# A Minibinder for a Campylobacterales Cofactor-Biosynthesis Domain

One aspartate gives this site its character: an acidic side chain on a target helix, with greasy residues close by. The target is the dinitrogenase iron-molybdenum cofactor biosynthesis domain-containing protein from Campylobacterales, and the binder is a 67-residue helical minibinder.

Target sequence: MIAIPMHTKDATTLCDLYGKAPYFALLDETSGVFSVVENATQGEGPKCAKFLKSLGVDSTIFYHMGEGVYRAFEQHAISVYTAQHRYVSIDEIFINWGRFTQLDSTNFNELLDPGEGQSCQCGCH

Starting binder sequence: SEEKVENVLQYLRYRFRNIKPSDEDWEEIKRFLEEGKDEELIEYLEERFGKSLDETFFKALRKRLSQ

A model of the two together, with the target as the first chain:
Amino acid sequence: MIAIPMHTKDATTLCDLYGKAPYFALLDETSGVFSVVENATQGEGPKCAKFLKSLGVDSTIFYHMGEGVYRAFEQHAISVYTAQHRYVSIDEIFINWGRFTQLDSTNFNELLDPGEGQSCQCGCH
Amino acid sequence: SEEKVENVLQYLRYRFRNIKPSDEDWEEIKRFLEEGKDEELIEYLEERFGKSLDETFFKALRKRLSQ
């Protein structure tokens, strides 16, 4: 099950800043069924790993992610994938799940911040 | 296939929340799904909502319909 950060419960694209996303879409990558849950850990980014793990999440995808959040996912054995560009949709994630780059110890420094300067569009502050 | 129909309806209700299809549109969509008329459904959606939908949507819909 894939966690996708969302700006609103009605959004169709992933939120730019992971740690401040107010919602998550929880996508079954096989069936394409998903639900939207409120991020109970908003503003406390590293705590979202434990929260999502408790919901049965094993993978997540981001555009911008803080290192503390990434390390929390690593600690909870949640696989982390980069979208590599803005506004990737739930539909694109579903269709292309095998095509996203997974972060690991060799690449996370370069991939956590894939093109500086743009602030979050998902209502993060 | 009842699972497929419900899964696709759930997806379409979410995806179309801002498009707001009429009750008649929803009745036609449900009928196509229940009768397994997947290509007729796609044609119907393209004709009625295609300006609001892109190729990624139709690829994702086809993948859901093939379940």

That aspartate is the target's Asp91. In the starting model, the binder's Arg15 and Arg64 form salt bridges with it, and Tyr11 hydrogen-bonds to it. Nearby lie the target's Val33 and Phe34 on a strand, Asp10 in a loop, and Phe94 and Ile95 further along the helix. The binder meets them with its helices 1 and 4.

Structures and outcomes alike are computed, not measured: each substitution's effect is read from how favorably a structure prediction model rates the interface. Each mutant below is compared with the baseline, the best design so far.

## R17Q and K63F

Q: In the starting design, Arg17 on helix 1 forms a salt bridge with the target's Asp10 and hydrogen-bonds to its backbone. Lys63 on helix 4 hydrogen-bonds to the backbone of the target's Phe94 and lies against it. What happens with glutamine at 17 and phenylalanine at 63?

A: The mutant is a poorer predicted binder, so the baseline stays. Gln17 still touches Asp10 and Phe63 still touches Phe94, but the polar contacts are gone. Lost charge pairing and hydrogen bonding probably contribute, though the pair cannot say which substitution matters more.

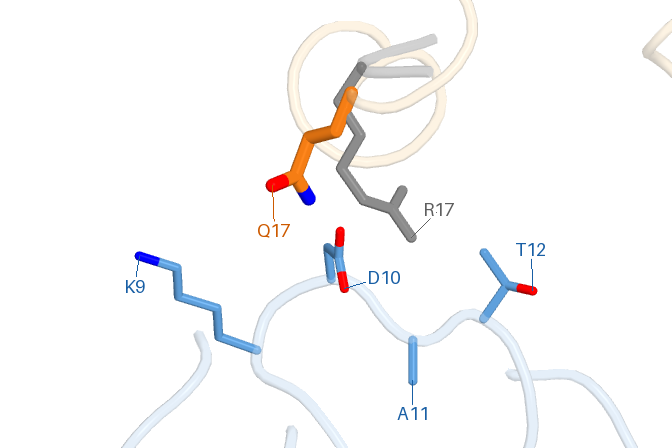
R17Q in close-up, with the old side chain in gray, the new one in orange, and the target's Lys9, Asp10, Ala11 and Thr12 in blue. Throughout, dashed lines are the polar contacts of just the one model drawn; some don't hold up in repeat predictions, and the text doesn't count them.

## K59R and R64D

Q: Lys59 rests on the target's Ile95. Arg64 pairs with Asp91, hydrogen-bonds to the backbone of Gly32 and lies against Gly32 and Phe94. What if 59 becomes arginine and 64 aspartate?

A: This is a much poorer predicted binder, and the baseline is unchanged. The model no longer places the binder confidently, so new contacts cannot be read. A likely factor is charge: Asp64 would bring a negative side chain towards the target's negative Asp91.

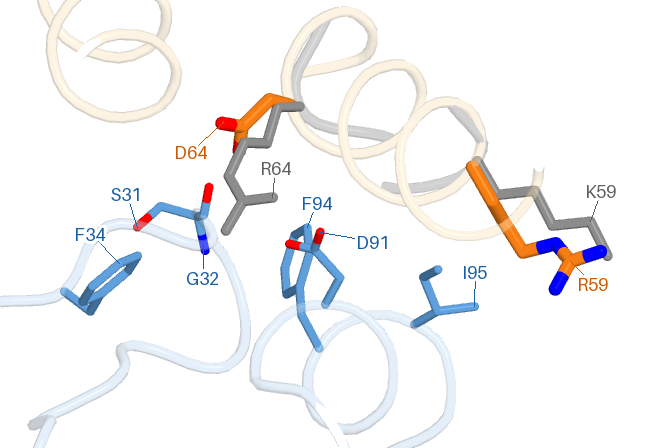
R64D and K59R, laid onto the earlier design's pose, near the target's Gly32, Asp91, Phe94 and Ile95.

## K63Y and Q67S

Q: Lys63 holds the backbone of the target's Phe94, and Gln67, at the binder's C-terminal end, hydrogen-bonds to the backbone of Thr30. How does the design fare with tyrosine at 63 and serine at 67?

A: The modelled interaction gets far weaker, and the baseline holds. With no reliable placement, the fate of either contact is unknown. Serine is shorter than glutamine and may not reach Thr30, but the tyrosine could be equally to blame.

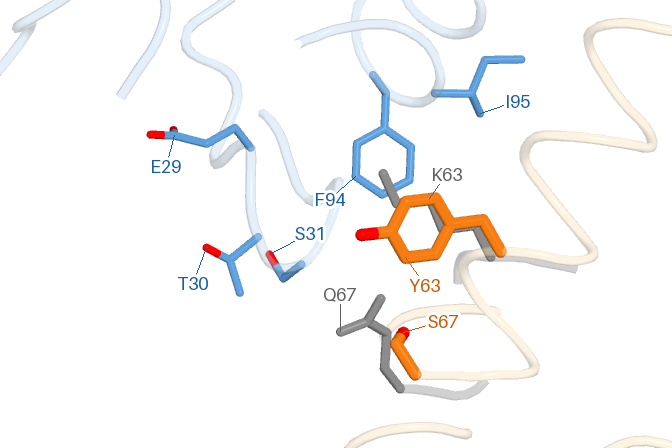
K63Y and Q67S in close-up, with the target's Glu29, Thr30, Ser31, Phe94 and Ile95.

## F57R and K63I

Q: Phe57 on helix 4 makes only marginal contact with the target's Asp91, while Lys63 both hydrogen-bonds to and covers part of Phe94. What do arginine at 57 and isoleucine at 63 do together?

A: Much poorer, by prediction; the baseline is kept. The binding pose becomes uncertain. Isoleucine cannot replace the lysine's hydrogen bond, which may be part of the cause, but the effect of Arg57 is not isolated.

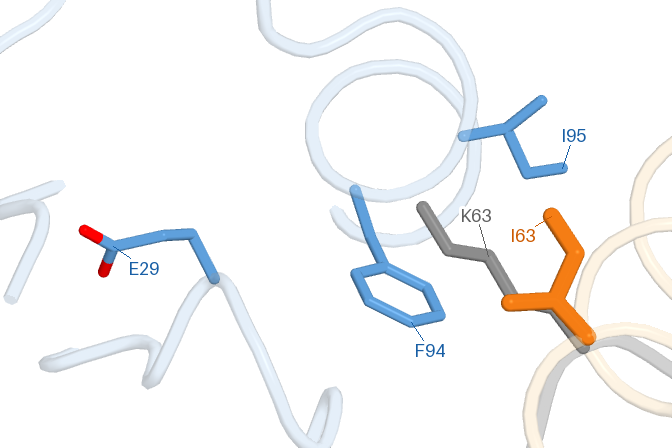
K63I in close-up, with the target's Glu29, Phe94 and Ile95.

## Q10H and R17Q

Q: Gln10 on helix 1 only grazes the target's Val33 and Phe34. Arg17 has its salt bridge and backbone hydrogen bond at Asp10. What follows from histidine at 10 and glutamine at 17?

A: The mutant is a better predicted binder and becomes the new baseline. His10 now lies against Phe34 and hydrogen-bonds to its backbone, while Gln17 keeps only its touch on Asp10. Tyr11 also reaches Phe34, and Tyr14 reaches Ile90. Histidine is both aromatic and polar, which plausibly suits Phe34, although the two substitutions are not separated.

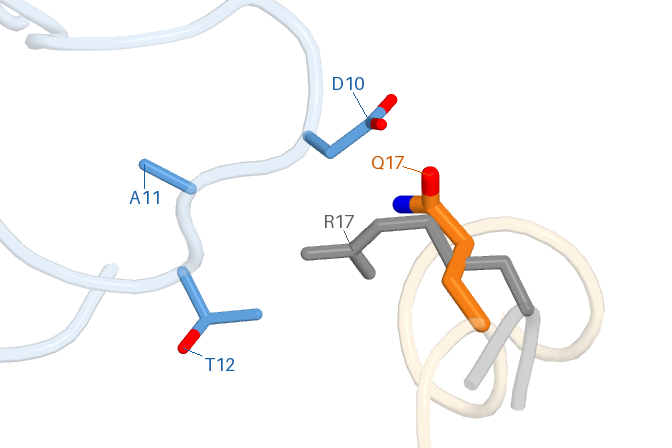
R17Q in close-up, with the target's Asp10, Ala11 and Thr12.

## K59P and Q67D

Q: In the new baseline, Lys59 still rests on the target's Ile95, and Gln67 hydrogen-bonds to the backbone of Thr30 while touching Ser31. What if these become proline and aspartate?

A: A poorer predicted binder results, and the baseline remains. Pro59 keeps contact with Ile95, but Asp67 has no lasting contact with the target. Tyr14 gains Ala11 and Thr12; Thr56 trades Asp91 for Ile95. Proline tends to disturb helices, so strain in helix 4 is one possible reason, alongside the lost contact at 67.

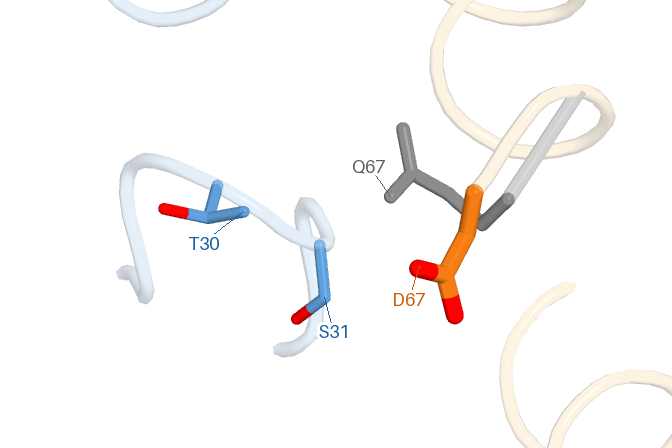
Q67D in close-up, with the target's Thr30 and Ser31.

## Y14Q and Q17S

Q: Tyr14 on helix 1 lies against the target's Asp10, Phe34, Val36 and Ile90 and hydrogen-bonds to the backbone of Ala11. Gln17 touches Asp10. What do glutamine at 14 and serine at 17 change?

A: The modelled interaction gets weaker, so the baseline stands. Gln14 keeps only Phe34, whereas Ser17 gains a hydrogen bond to Asp10. His10 leaves Phe34 for Val33, Tyr11 no longer lies against Asp91, and Arg15 picks up Thr12 and Phe34. Losing the broad aromatic ring at 14 is the likeliest cost.

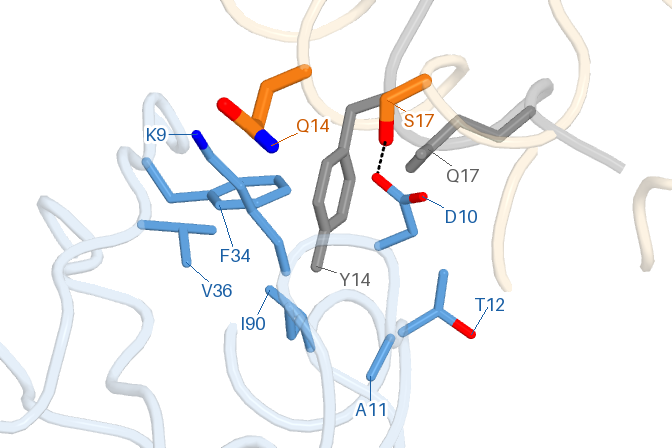
Y14Q and Q17S in close-up, with the target's Asp10, Ala11, Phe34, Val36 and Ile90 among the residues drawn.

## T56Y and A60V

Q: Thr56 touches the target's Asp91 and Glu92, and Ala60, one helical turn on, touches Asp91. How do tyrosine and valine do in their places?

A: By prediction this mutant is far poorer, and the baseline is retained. The model gives no trustworthy arrangement of the new side chains. Both are larger than the ones they replace, so crowding against the target helix is a reasonable guess.

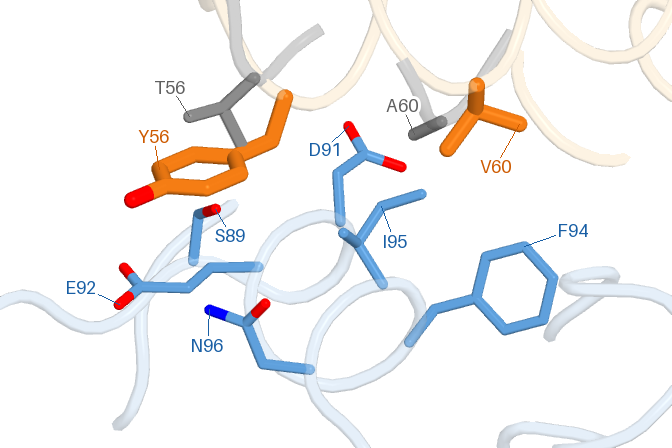
T56Y and A60V in close-up, with the target's Ser89, Asp91, Glu92 and Ile95 among the residues drawn.

## H10E and R64L

Q: His10 lies against the target's Phe34 and hydrogen-bonds to its backbone. Arg64 pairs with Asp91, contacts Phe94 and hydrogen-bonds to the backbone of Gly32. What is the effect of glutamate at 10 and leucine at 64?

A: The mutant is a much poorer predicted binder; the baseline does not move. Confidence in the pose is lost. Leucine can neither pair with Asp91 nor hydrogen-bond to Gly32, a probable contributor, but Glu10 also removes an aromatic ring.

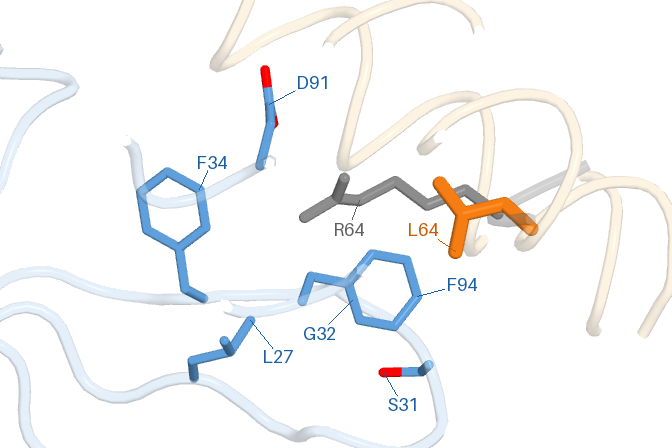
R64L in close-up, with the target's Gly32, Phe34, Asp91 and Phe94 among the residues drawn.

## F57N and A60E

Q: Phe57 sits at the margin of the target's Asp91, and Ala60 is in contact with it. What happens when they become asparagine and glutamate?

A: The modelled interaction gets far weaker, leaving the baseline in place. No dependable contacts emerge. Glu60 is larger than alanine and carries the same charge as Asp91, so it is poorly matched on both counts, though Asn57 may share the cost.

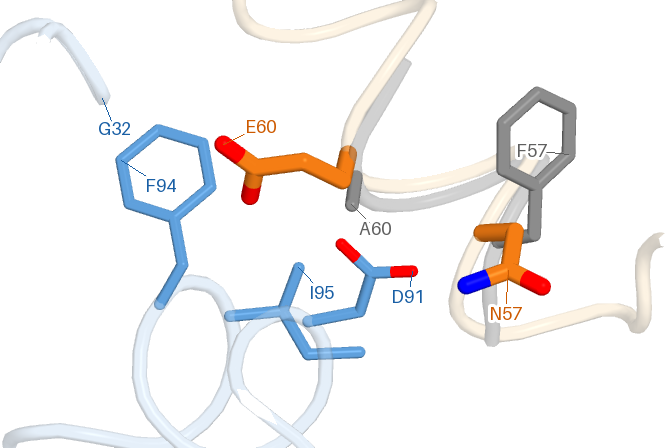
A60E and F57N, laid onto the earlier design's pose, near the target's Gly32, Asp91, Phe94 and Ile95.

## A60R and K63L

Q: Ala60 touches the target's Asp91, and Lys63 hydrogen-bonds to the backbone of Phe94. Does a positive charge at 60 help when 63 becomes leucine?

A: The pair makes a much poorer predicted binder, and the baseline carries on. The binder's placement is again unreliable. Arg60 has a charge that should suit Asp91, so its bulk is the likelier problem; Leu63, which cannot hydrogen-bond through its side chain, may also contribute.

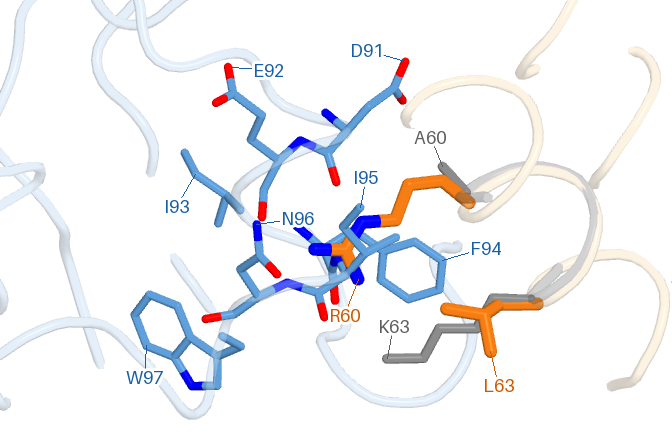
A60R and K63L, laid onto the earlier design's pose, near the target's Asp91, Glu92, Phe94 and Ile95, among others.

## F57Y and R64N

Q: Phe57 skims the target's Asp91. Arg64 pairs with Asp91 and also engages Gly32 and Phe94. What if 57 gains a hydroxyl as tyrosine and 64 becomes asparagine?

A: Far poorer, in the model's estimate, so the baseline is untouched. The interface cannot be placed with confidence. Asparagine is shorter than arginine and uncharged, which may cost the pairing with Asp91; the part played by Tyr57 stays open.

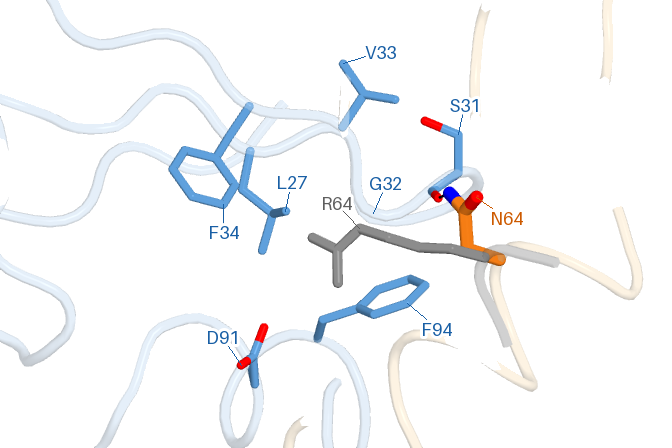
R64N in close-up, with the target's Gly32, Val33, Asp91 and Phe94 among the residues drawn.

## N7I and T56S

Q: Asn7 on helix 1 lies against the target's Val33, and Thr56 on helix 4 touches Asp91 and Glu92. What do isoleucine and serine do here?

A: The mutant is a better predicted binder and is the new baseline. Ile7 keeps its place on Val33, while Ser56 has only slight contacts. Tyr14 gains a hydrogen bond to the backbone of Lys9 but leaves Ile90; Arg15 gains Thr12. His10 and Tyr11 lose some contact, and the binder's Asp54 now sits near Asp91, an unhelpful like charge. Isoleucine against valine is a good greasy match, a plausible source of the gain.

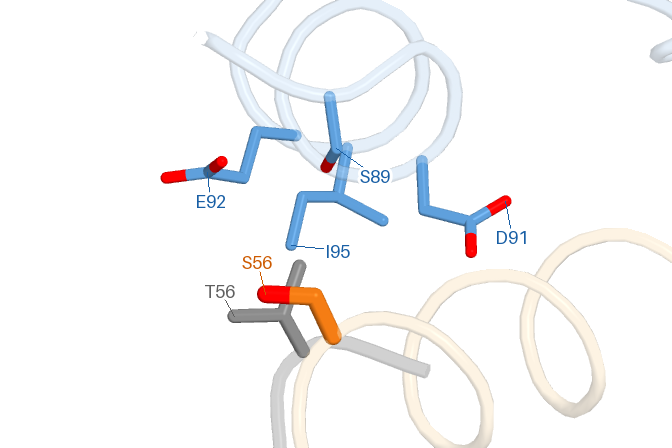
T56S in close-up, with the target's Ser89, Asp91, Glu92 and Ile95.

## E28K and F57S

Q: Glu28 on helix 2 makes no lasting contact with the target, and Phe57 is at the edge of Asp91. What if they become lysine and serine?

A: This is a poorer predicted binder, and the baseline stays. Lys28 remains clear of the target, while Ser57 hydrogen-bonds to Asp91 and Tyr11 regains contact with it. These gains do not explain the decline; the loss of a large aromatic side chain at 57 might.

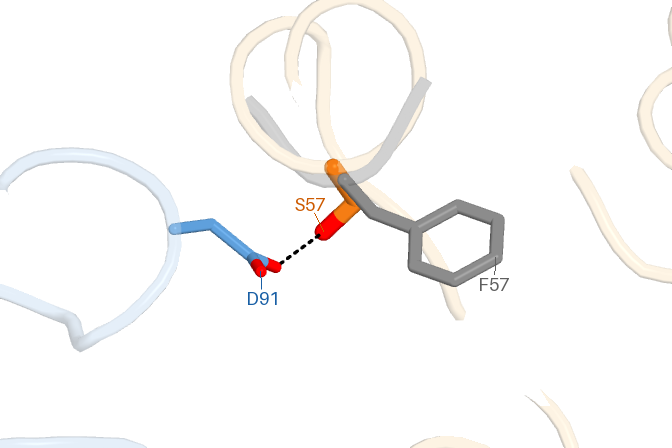
F57S in close-up, with the target's Asp91.

## V8T and E28K

Q: Val8 on helix 1 and Glu28 on helix 2 both lack steady contact with the target. What is the effect of threonine and lysine?

A: The modelled interaction gets stronger, and this mutant becomes the baseline. Neither new side chain settles against the target, and Tyr14 even loses its hydrogen bond to the backbone of Lys9. The contacts do not explain the improvement.

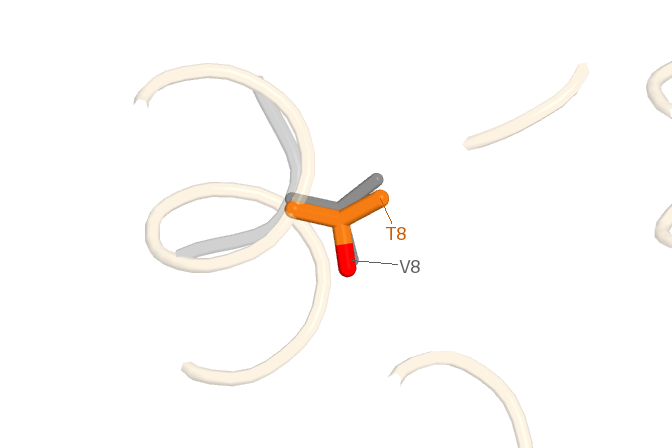
V8T in close-up, with no target residue near enough to be drawn.

## R13D and F57S

Q: Arg13 on helix 1 makes no steady contact with the target. Phe57 now lies against Asp91. How does the design respond to aspartate at 13 and serine at 57?

A: It becomes a much poorer predicted binder, and the baseline is kept. Ser57 hydrogen-bonds to Asp91, His10 and Tyr11 gain contacts, and Tyr14 exchanges Lys9 and Val36 for Thr12. Arg15 loses Thr12. These shifts do not account for so large a drop, although losing the ring at 57 may contribute.

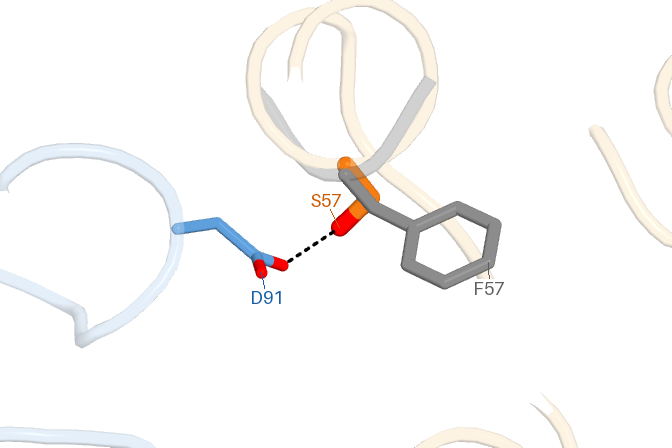
F57S in close-up beside the target's Asp91.

## F57S and R62E

Q: Phe57 rests on the target's Asp91, while Arg62, also on helix 4, has no steady target contact. What follows from serine and glutamate?

A: The modelled interaction gets far weaker; the baseline remains. Ser57 again hydrogen-bonds to Asp91, Tyr11 touches Asp91 and Gln67 touches Ser31, while Tyr14 loses Lys9. The contacts leave the size of the loss unexplained. Reversing the charge at 62 could matter at longer range.

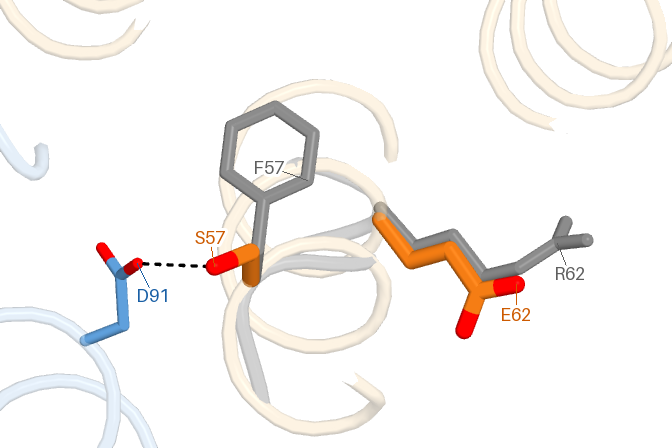
F57S and R62E in close-up, with the target's Asp91.

## E34R and F57S

Q: Glu34 on helix 2 is without steady target contact, and Phe57 lies against Asp91. What do arginine and serine bring?

A: A much poorer predicted binder, so the baseline is not replaced. This time the pose itself is in doubt, and no contacts can be compared. Losing the aromatic side chain at 57 is one candidate reason; the effect of Arg34 is not isolated.

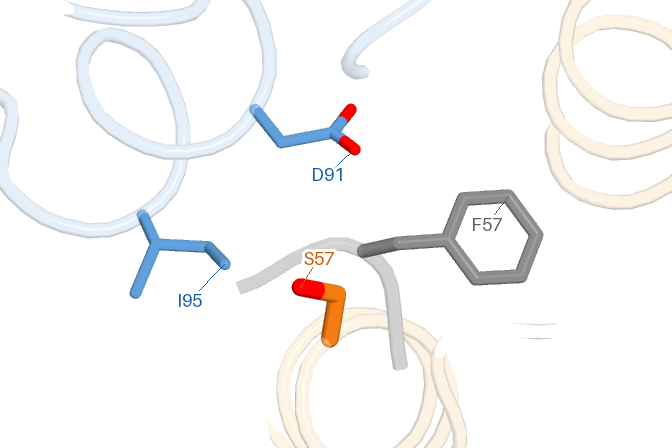
F57S in close-up, with the target's Asp91 and Ile95.

## The best design and what the target wants

The V8T and E28K mutant is the overall best, and it is a far better predicted binder than the starting design. It carries N7I, V8T, Q10H, R17Q, E28K and T56S.

Final binder sequence: SEEKVEITLHYLRYRFQNIKPSDEDWEKIKRFLEEGKDEELIEYLEERFGKSLDESFFKALRKRLSQ

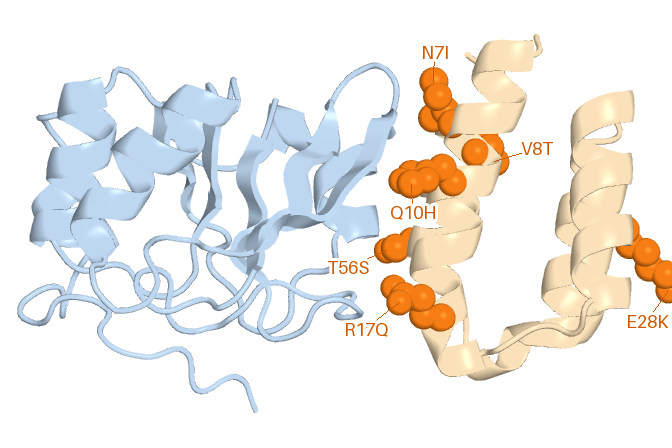
The whole final complex, with the target in pale blue, the binder in pale orange, and the side chains that differ from the start as orange spheres.

The predictions favor a helix 1 that offers greasy and aromatic side chains to the target's strand: isoleucine at 7 against Val33, histidine at 10 by Phe34, and tyrosine at 14 across Lys9, Asp10, Phe34 and Val36. Near Asp91, Tyr11 hydrogen-bonds and Arg15 supplies positive charge; neither position is varied. A charge at 17 seems dispensable, since glutamine there is part of the best design.

On helix 4, they favor keeping Ala60 small, because valine, glutamate and arginine all accompany large losses. They also favor keeping Lys63 and Arg64, whose long, positive side chains hydrogen-bond to backbone on the target. Every replacement tried at either position goes with a poorer prediction. Lys59 and Gln67 look worth keeping too, on thinner evidence. Phe57 is best left aromatic and unaltered: arginine, asparagine, tyrosine and serine all appear in poorer mutants, even when serine hydrogen-bonds to Asp91.

What to avoid is added negative charge facing Asp91, and bulk where helix 4 runs close to the target. All these lessons rest on paired substitutions, so each position's own share remains uncertain. The gain that came with V8T and E28K, away from the interface, is a reminder that contacts do not explain everything.